Substitutions in a minibinder against a DUF4327 protein

The starting design is a 93-residue minibinder that rests its third and fourth helices against a DUF4327 domain-containing protein from Cyanophyceae.

Target: MSPTLSTPIVHYAINMIRDEARHLVDTGCIARQQPLYVLCQYIPAREWEVVEQELEDNGYLLRDRVSDLLGREDWSND

Starting design: SPEDERRIEAILRHLRAFGLSEQDLREIVEFARGLDPRLRREFLREALEVVEDFRSRFGGDSDEVMRELRRKVIEKIMRELMEKFRREAEEQQ

This is the structural model for those sequences.
């Protein structure tokens, strides 16, 4: 095994983070009422710093709720 | 109040276990004690909820990388919480 010579550029846009959070909610891993820092359980430690920065750049605090990130989509937003 | 002091002690115990420095802990205690009683009780309630929840999710034994991550995350959360209450205290003045 050799070190990765090139790492795919992973675009951690807020929309990607939102989509992953939605997936985790849909699968029952997290709940909309939980704070955003629960995502740390599902994101590799190396990637978390990038995710945390993107959340901050978009005005989200780690104490904000998952529902705040997902936004009000419609009345079925559980 | 005696309840406030019990909550402070519990919060400090959790934060110390996550590796926060004694200087950071003193800063948190001084911040809490500087709030008016109503805001202090609310701050301590929220802080205790957070540290207990964080411990339940991240409190197991782990390697150094995970311990460092946990410390950085809980430090950031505590700073966020203190800033929230600092702003609320300023609004009451």
């Amino acid at each position: 095994m050799s070190p990765t010579l090139s790492t795919p550029i992973v675009h951690y846009a807020i929309n990607m983070i939102r989509d992953e959070a939605r997936h985790l909610v849909d699968t029952g891993c997290i709940a909309r009422q939980q704070p955003l820092y629960v995502l740390c359980q599902y994101i590799p430690a190396r990637e978390w710093e990038v995710v945390e920065q993107e959340l901050e750049d978009n005005g989200y605090l780690l104490r904000d709720r998952v529902s705040d990130l997902l936004g009000r989509e419609d009345w079925s937003n559980d | 109040s005696p309840e406030d002091e019990r909550r402070i002690e519990a919060i400090l115990r959790h934060l110390r276990a996550f590796g926060l420095s004694e200087q950071d802990l003193r800063e948190i205690v001084e911040f809490a004690r500087g709030l008016d009683p109503r805001l202090r009780r609310e701050f301590l309630r929220e802080a205790l909820e957070v540290v207990e929840d964080f411990r339940s999710r991240f409190g197991g034994d782990s390697d150094e990388v995970m311990r460092e991550l946990r410390r950085k995350v809980i430090e950031k959360i505590m700073r966020e919480l203190m800033e929230k209450f600092r702003r609320e205290a300023e609004e009451q003045q």

Binder helix 3 covers the target's Tyr37, Val38, Cys40 and Gln41. Helix 4 runs across the target's Ala45 and Trp48, past Glu49, Glu52 and Glu56, to a loop bearing Leu61, Leu62 and Arg63. All structures and changes in binding described here are predicted, not measured. Each design is made from, and compared with, the best so far, called the reference.

The first design puts isoleucine in place of Leu69, a helix 4 residue lying against the target's Cys40, Ala45 and Trp48. It scores below the reference. Isoleucine keeps Ala45 and Trp48 but loses Cys40, suggesting that a side chain branched nearer the backbone fills this space less well.

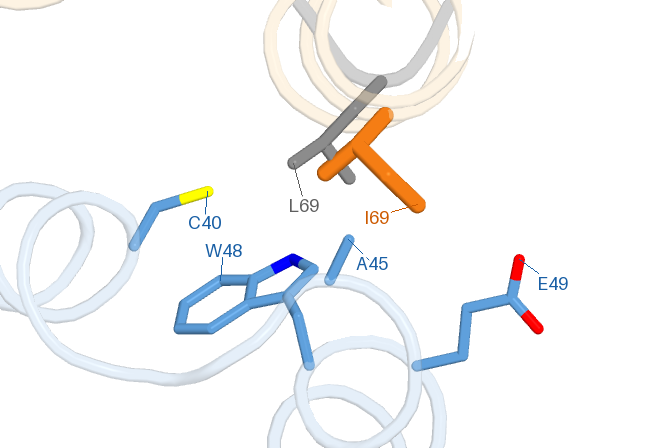
Isoleucine (orange) in place of Leu69 (gray), with target Cys40, Ala45, Trp48 and Glu49 in blue. Dashes in these pictures mark polar contacts in a single prediction; the text goes by what most predictions agree on, which may be fewer bonds.

Further along helix 4, aspartate goes in place of Ile77, which nestles among the target's Tyr37, Leu62 and Arg63. Predicted binding is greatly reduced, and the binder can no longer be placed reliably. A short, charged side chain is probably costly to bury against an aromatic ring and a leucine.

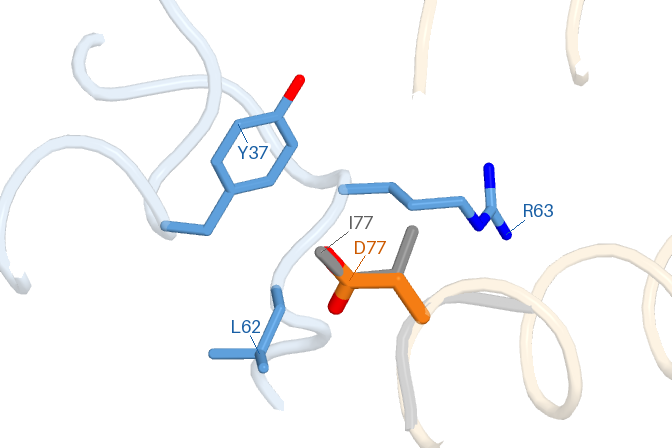
Aspartate in place of Ile77, overlaid on the reference pose, with target Tyr37, Leu62 and Arg63.

Next comes phenylalanine in place of Val73, which touches the target's Trp48 from helix 4. The substitution is predicted to be deleterious. The ring reaches target Cys40, Glu49, Glu52 and Leu62 as well as Trp48, and binder Phe58 and Met66 gain contacts, although Leu69 loses Cys40. The extra bulk may disturb the neighboring fit: more contact need not mean better packing.

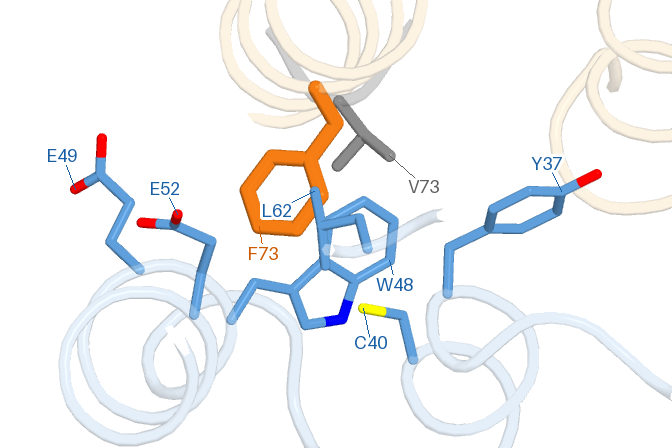
Phenylalanine in place of Val73, with target Cys40, Trp48, Glu49, Glu52 and Leu62.

Glutamate in place of Ile77 returns to the site formed by target Tyr37, Leu62 and Arg63. This design scores far below the reference and has no dependable bound arrangement. Since the longer acid fails like the shorter one, the likely problem is buried charge, even with an arginine nearby.

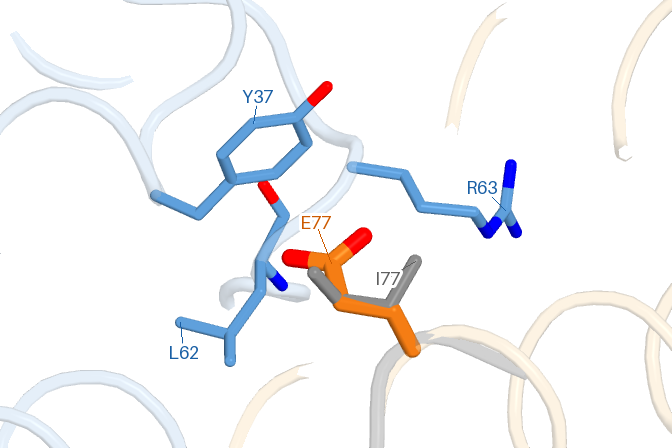
Glutamate in place of Ile77, overlaid on the reference pose, with target Tyr37, Leu62 and Arg63.

On helix 3, phenylalanine goes in place of Val50, which only grazes the target's Tyr37. This is predicted to diminish binding sharply. The new ring lies against Tyr37, while binder Glu80 loses its packing against target Leu62. Crowding is possible, but these modest changes do not explain so large a drop.

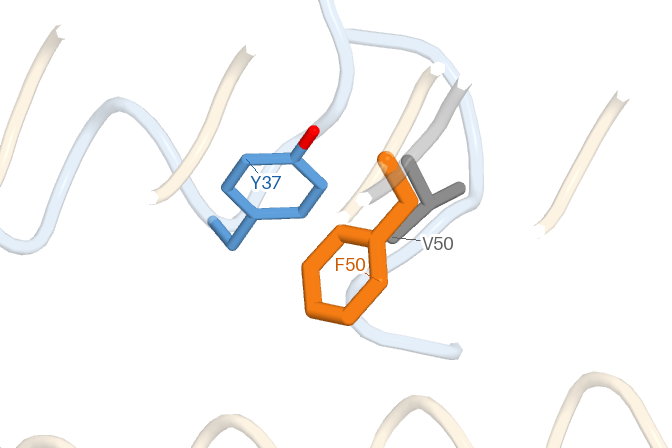
Phenylalanine in place of Val50, with target Tyr37.

Another helix 3 design has threonine in place of Arg57, which lies across the target's Val38 and Gln41. Predicted binding is reduced. Threonine leaves both for target Tyr37, which gains contacts with binder Phe54 and Val73 but loses its hydrogen bond to Asp53. Binder Glu80 and Leu81 also lose contacts with target Arg63. Threonine may be too short to cover the surface that arginine does.

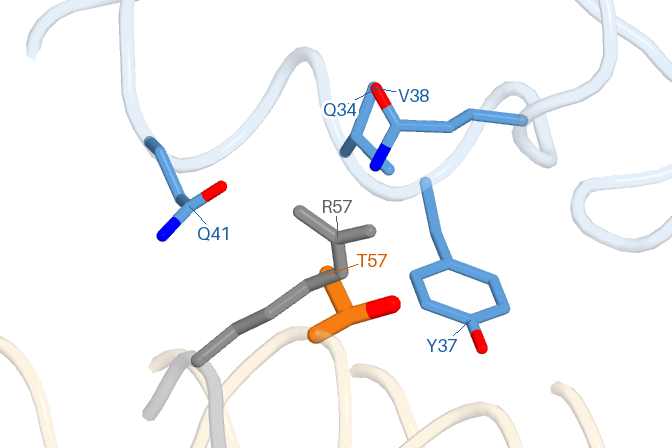
Threonine in place of Arg57, with target Tyr37, Val38 and Gln41.

Lysine in place of Val73 again alters a neighbor of the target's Trp48. It is predicted to be strongly deleterious, and no trustworthy complex emerges. Taken with the phenylalanine result, this suggests that the position suits a side chain that is both small and nonpolar.

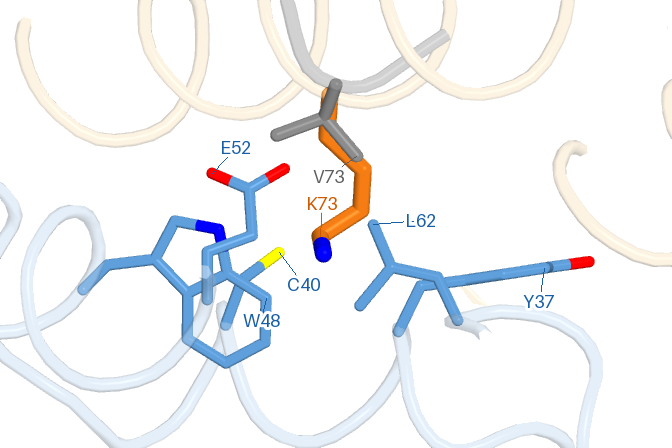
Lysine in place of Val73, with target Trp48, Glu52 and Leu62.

With glutamine in place of Arg57, the side chain over target Val38 and Gln41 changes once more. The design scores below the reference. Glutamine keeps Val38, touches Tyr37 and hydrogen-bonds to target Gln34, but like threonine it misses Gln41. Elsewhere, binder Lys72 loses its salt bridge to Glu49, and binder Glu80 its hydrogen bond to the Arg63 backbone. Arginine's length or charge may be what both replacements lack.

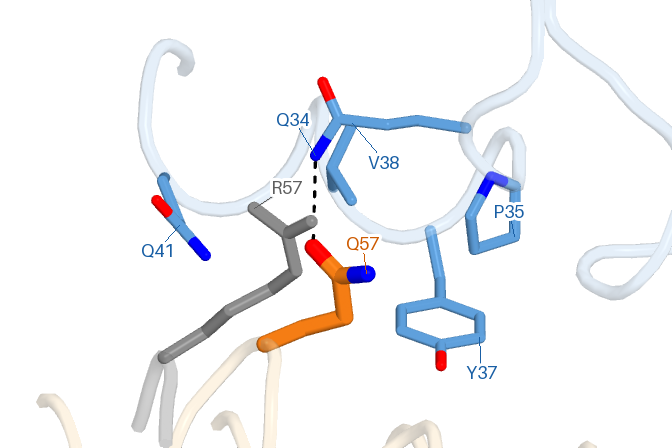
Glutamine in place of Arg57, with target Gln34, Tyr37, Val38 and Gln41.

Two helix 4 substitutions come together: glutamate in place of Val65, which brushes the target's Ala45, and alanine in place of Glu91, which has no lasting target contact. Predicted binding is essentially unchanged, and neither is kept. Glu65 still only skims Ala45 and Ala91 stays clear, so both positions appear peripheral.

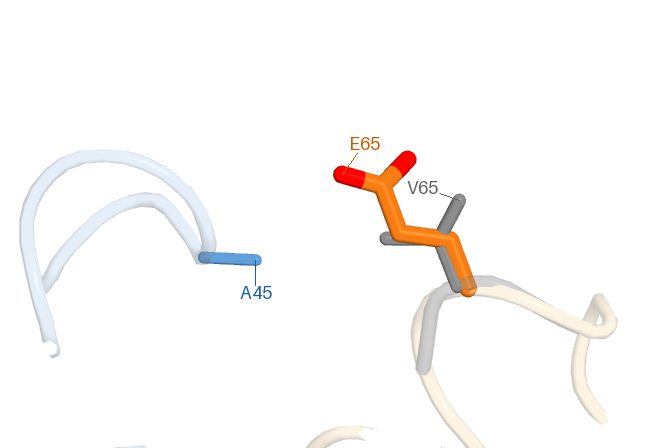
Glutamate in place of Val65, with target Ala45.

Another helix 4 pair puts histidine in place of Arg70, which makes no consistent contact, and glutamate in place of Lys84, whose positive charge sits near that of the target's Arg63. This design scores above the reference and replaces it, so both substitutions carry forward. Glu84 forms a salt bridge with Arg63, while His70 just reaches target Cys40. Turning repulsion into attraction is the likeliest explanation, though neither substitution is tested alone. The gain comes even though binder Lys72 loses its bridge to Glu49 and binder Glu80 its bond to the Arg63 backbone.

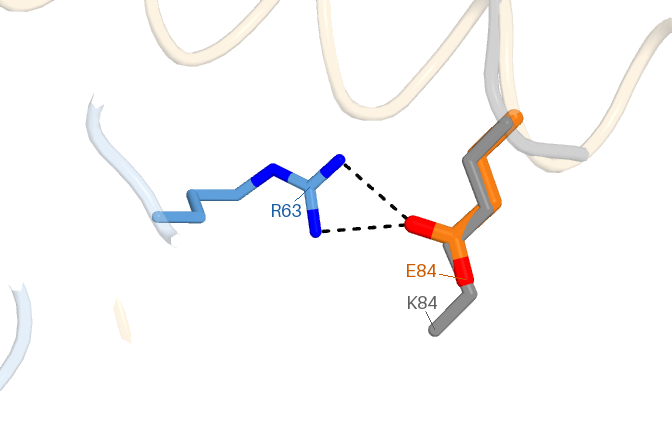
Glutamate in place of Lys84, with target Arg63.

Back on helix 3, aspartate goes in place of Phe58, whose ring covers the target's Cys40 and Gln41. Predicted binding is severely reduced. Aspartate holds no stable contact with the target and the binder shifts, implying that the ring helps to seat this helix.

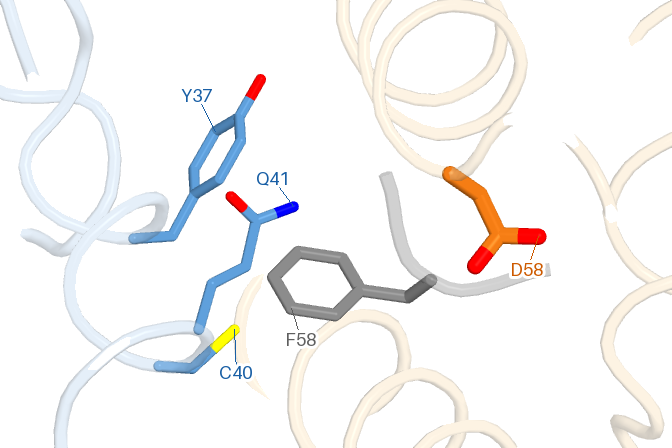
Aspartate in place of Phe58, with target Tyr37, Cys40 and Gln41.

The next design combines tryptophan in place of Val73, beside target Trp48, with aspartate in place of Ile77, beside target Tyr37, Leu62 and Arg63. It scores far below the reference, and its position on the target is uncertain. The aspartate was very damaging alone and could account for this, so tryptophan's own effect is unknown.

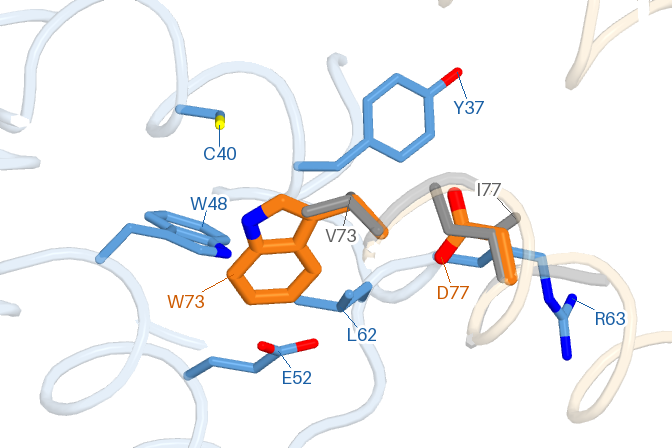
Tryptophan in place of Val73 and aspartate in place of Ile77, overlaid on the reference pose, with target Tyr37, Trp48, Leu62 and Arg63.

Glutamine then goes in place of Glu80, a helix 4 residue that rests on target Leu61 and Leu62 and hydrogen-bonds to the Leu62 backbone. This is predicted to boost binding, and the design becomes the reference. Glutamine retains the hydrogen bond and the Leu61 contact. Binder Val50 now meets Arg63, binder Glu84 meets Leu61, and binder Lys72 regains its bridge to Glu49. A neutral amide probably suits this spot because it can bond to the backbone without holding a charge against leucines.

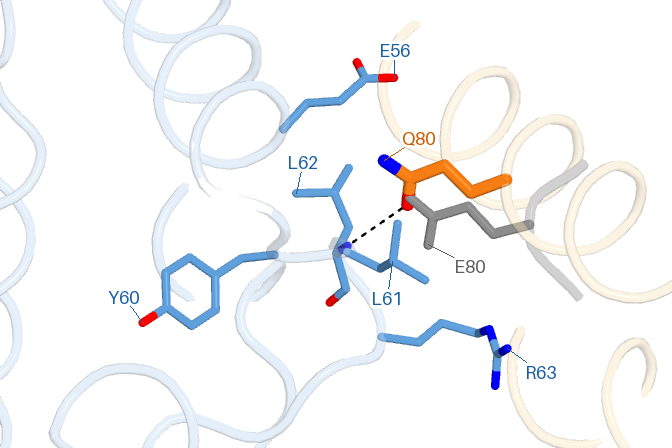
Glutamine in place of Glu80, with target Leu61, Leu62 and Arg63.

One helical turn away, threonine goes in place of Lys76, which stretches along target Glu52 and Leu62 to form a salt bridge with Glu56. The substitution is predicted to be highly deleterious, leaving no well-defined binding mode. Threonine presumably lacks the reach and charge that this acidic patch calls for.

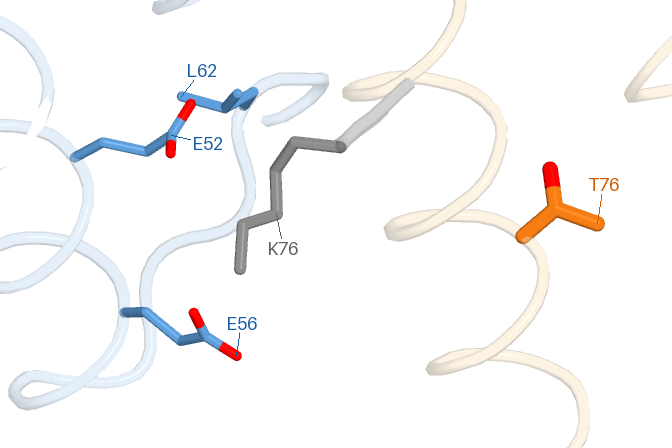
Threonine in place of Lys76, overlaid on the reference pose, with target Glu52, Glu56 and Leu62.

Threonine in place of Lys76 is next paired with tyrosine in place of Leu81, which leans on the target's Arg63 from helix 4. Predicted binding is again greatly reduced, with no reliable placement. Losing the lysine is probably enough to explain this, and tyrosine does not compensate.

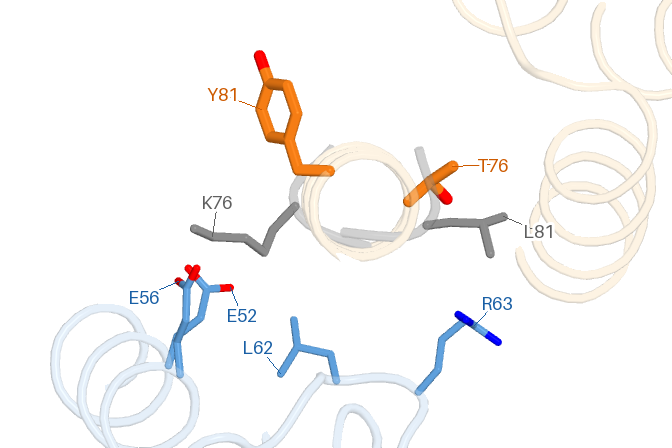
Threonine in place of Lys76 and tyrosine in place of Leu81, overlaid on the reference pose, with target Glu52, Glu56, Leu62 and Arg63.

Tyrosine in place of Leu81 also appears with tyrosine in place of Phe58, which in the current reference touches target Tyr37, Cys40 and Gln41. The pair scores below the reference. Both tyrosines keep their predecessors' partners, but binder Val50 and Ile77 lose touch with target Arg63. The larger residue at 81 may displace that arginine, although the two substitutions cannot be separated.

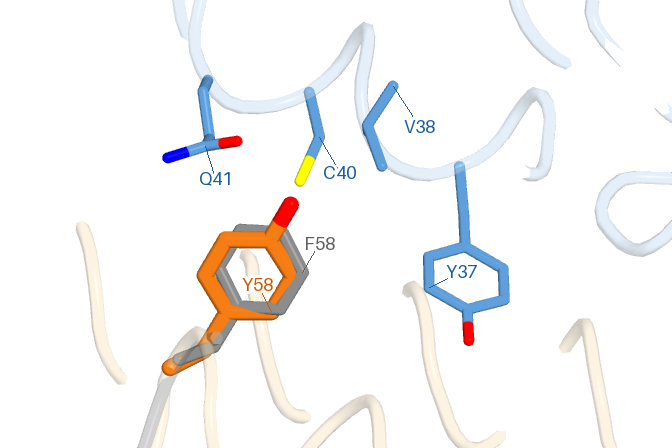
Tyrosine in place of Phe58, with target Tyr37, Val38, Cys40 and Gln41.

The best design overall carries histidine in place of Arg70, glutamine in place of Glu80 and glutamate in place of Lys84. It scores far above the starting design, and its interface is predicted with confidence.

Final design: SPEDERRIEAILRHLRAFGLSEQDLREIVEFARGLDPRLRREFLREALEVVEDFRSRFGGDSDEVMRELHRKVIEKIMRQLMEEFRREAEEQQ

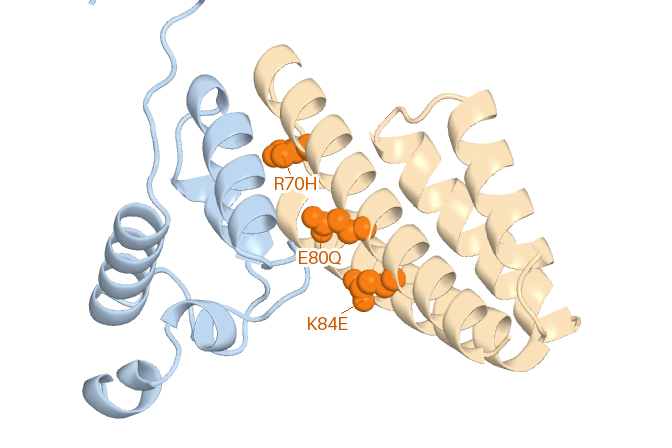
The final complex, with the target pale blue, the binder pale orange and the substituted side chains as orange spheres.

The predictions favor a binder with a closely fitted nonpolar center: phenylalanine at 58 over the target's Cys40 and Gln41, leucine at 69 and a small valine at 73 against Trp48, and isoleucine at 77 between Tyr37 and Leu62. Around it, they favor a long arginine at 57, a lysine at 76 reaching the target's Glu56, a neutral amide at 80 bonded to the Leu62 backbone, and probably an acid at 84 facing Arg63. They disfavor acids at binder positions 58 and 77, lysine at 73, aromatic bulk at 50 or 73, and shorter, uncharged side chains at 57 or 76.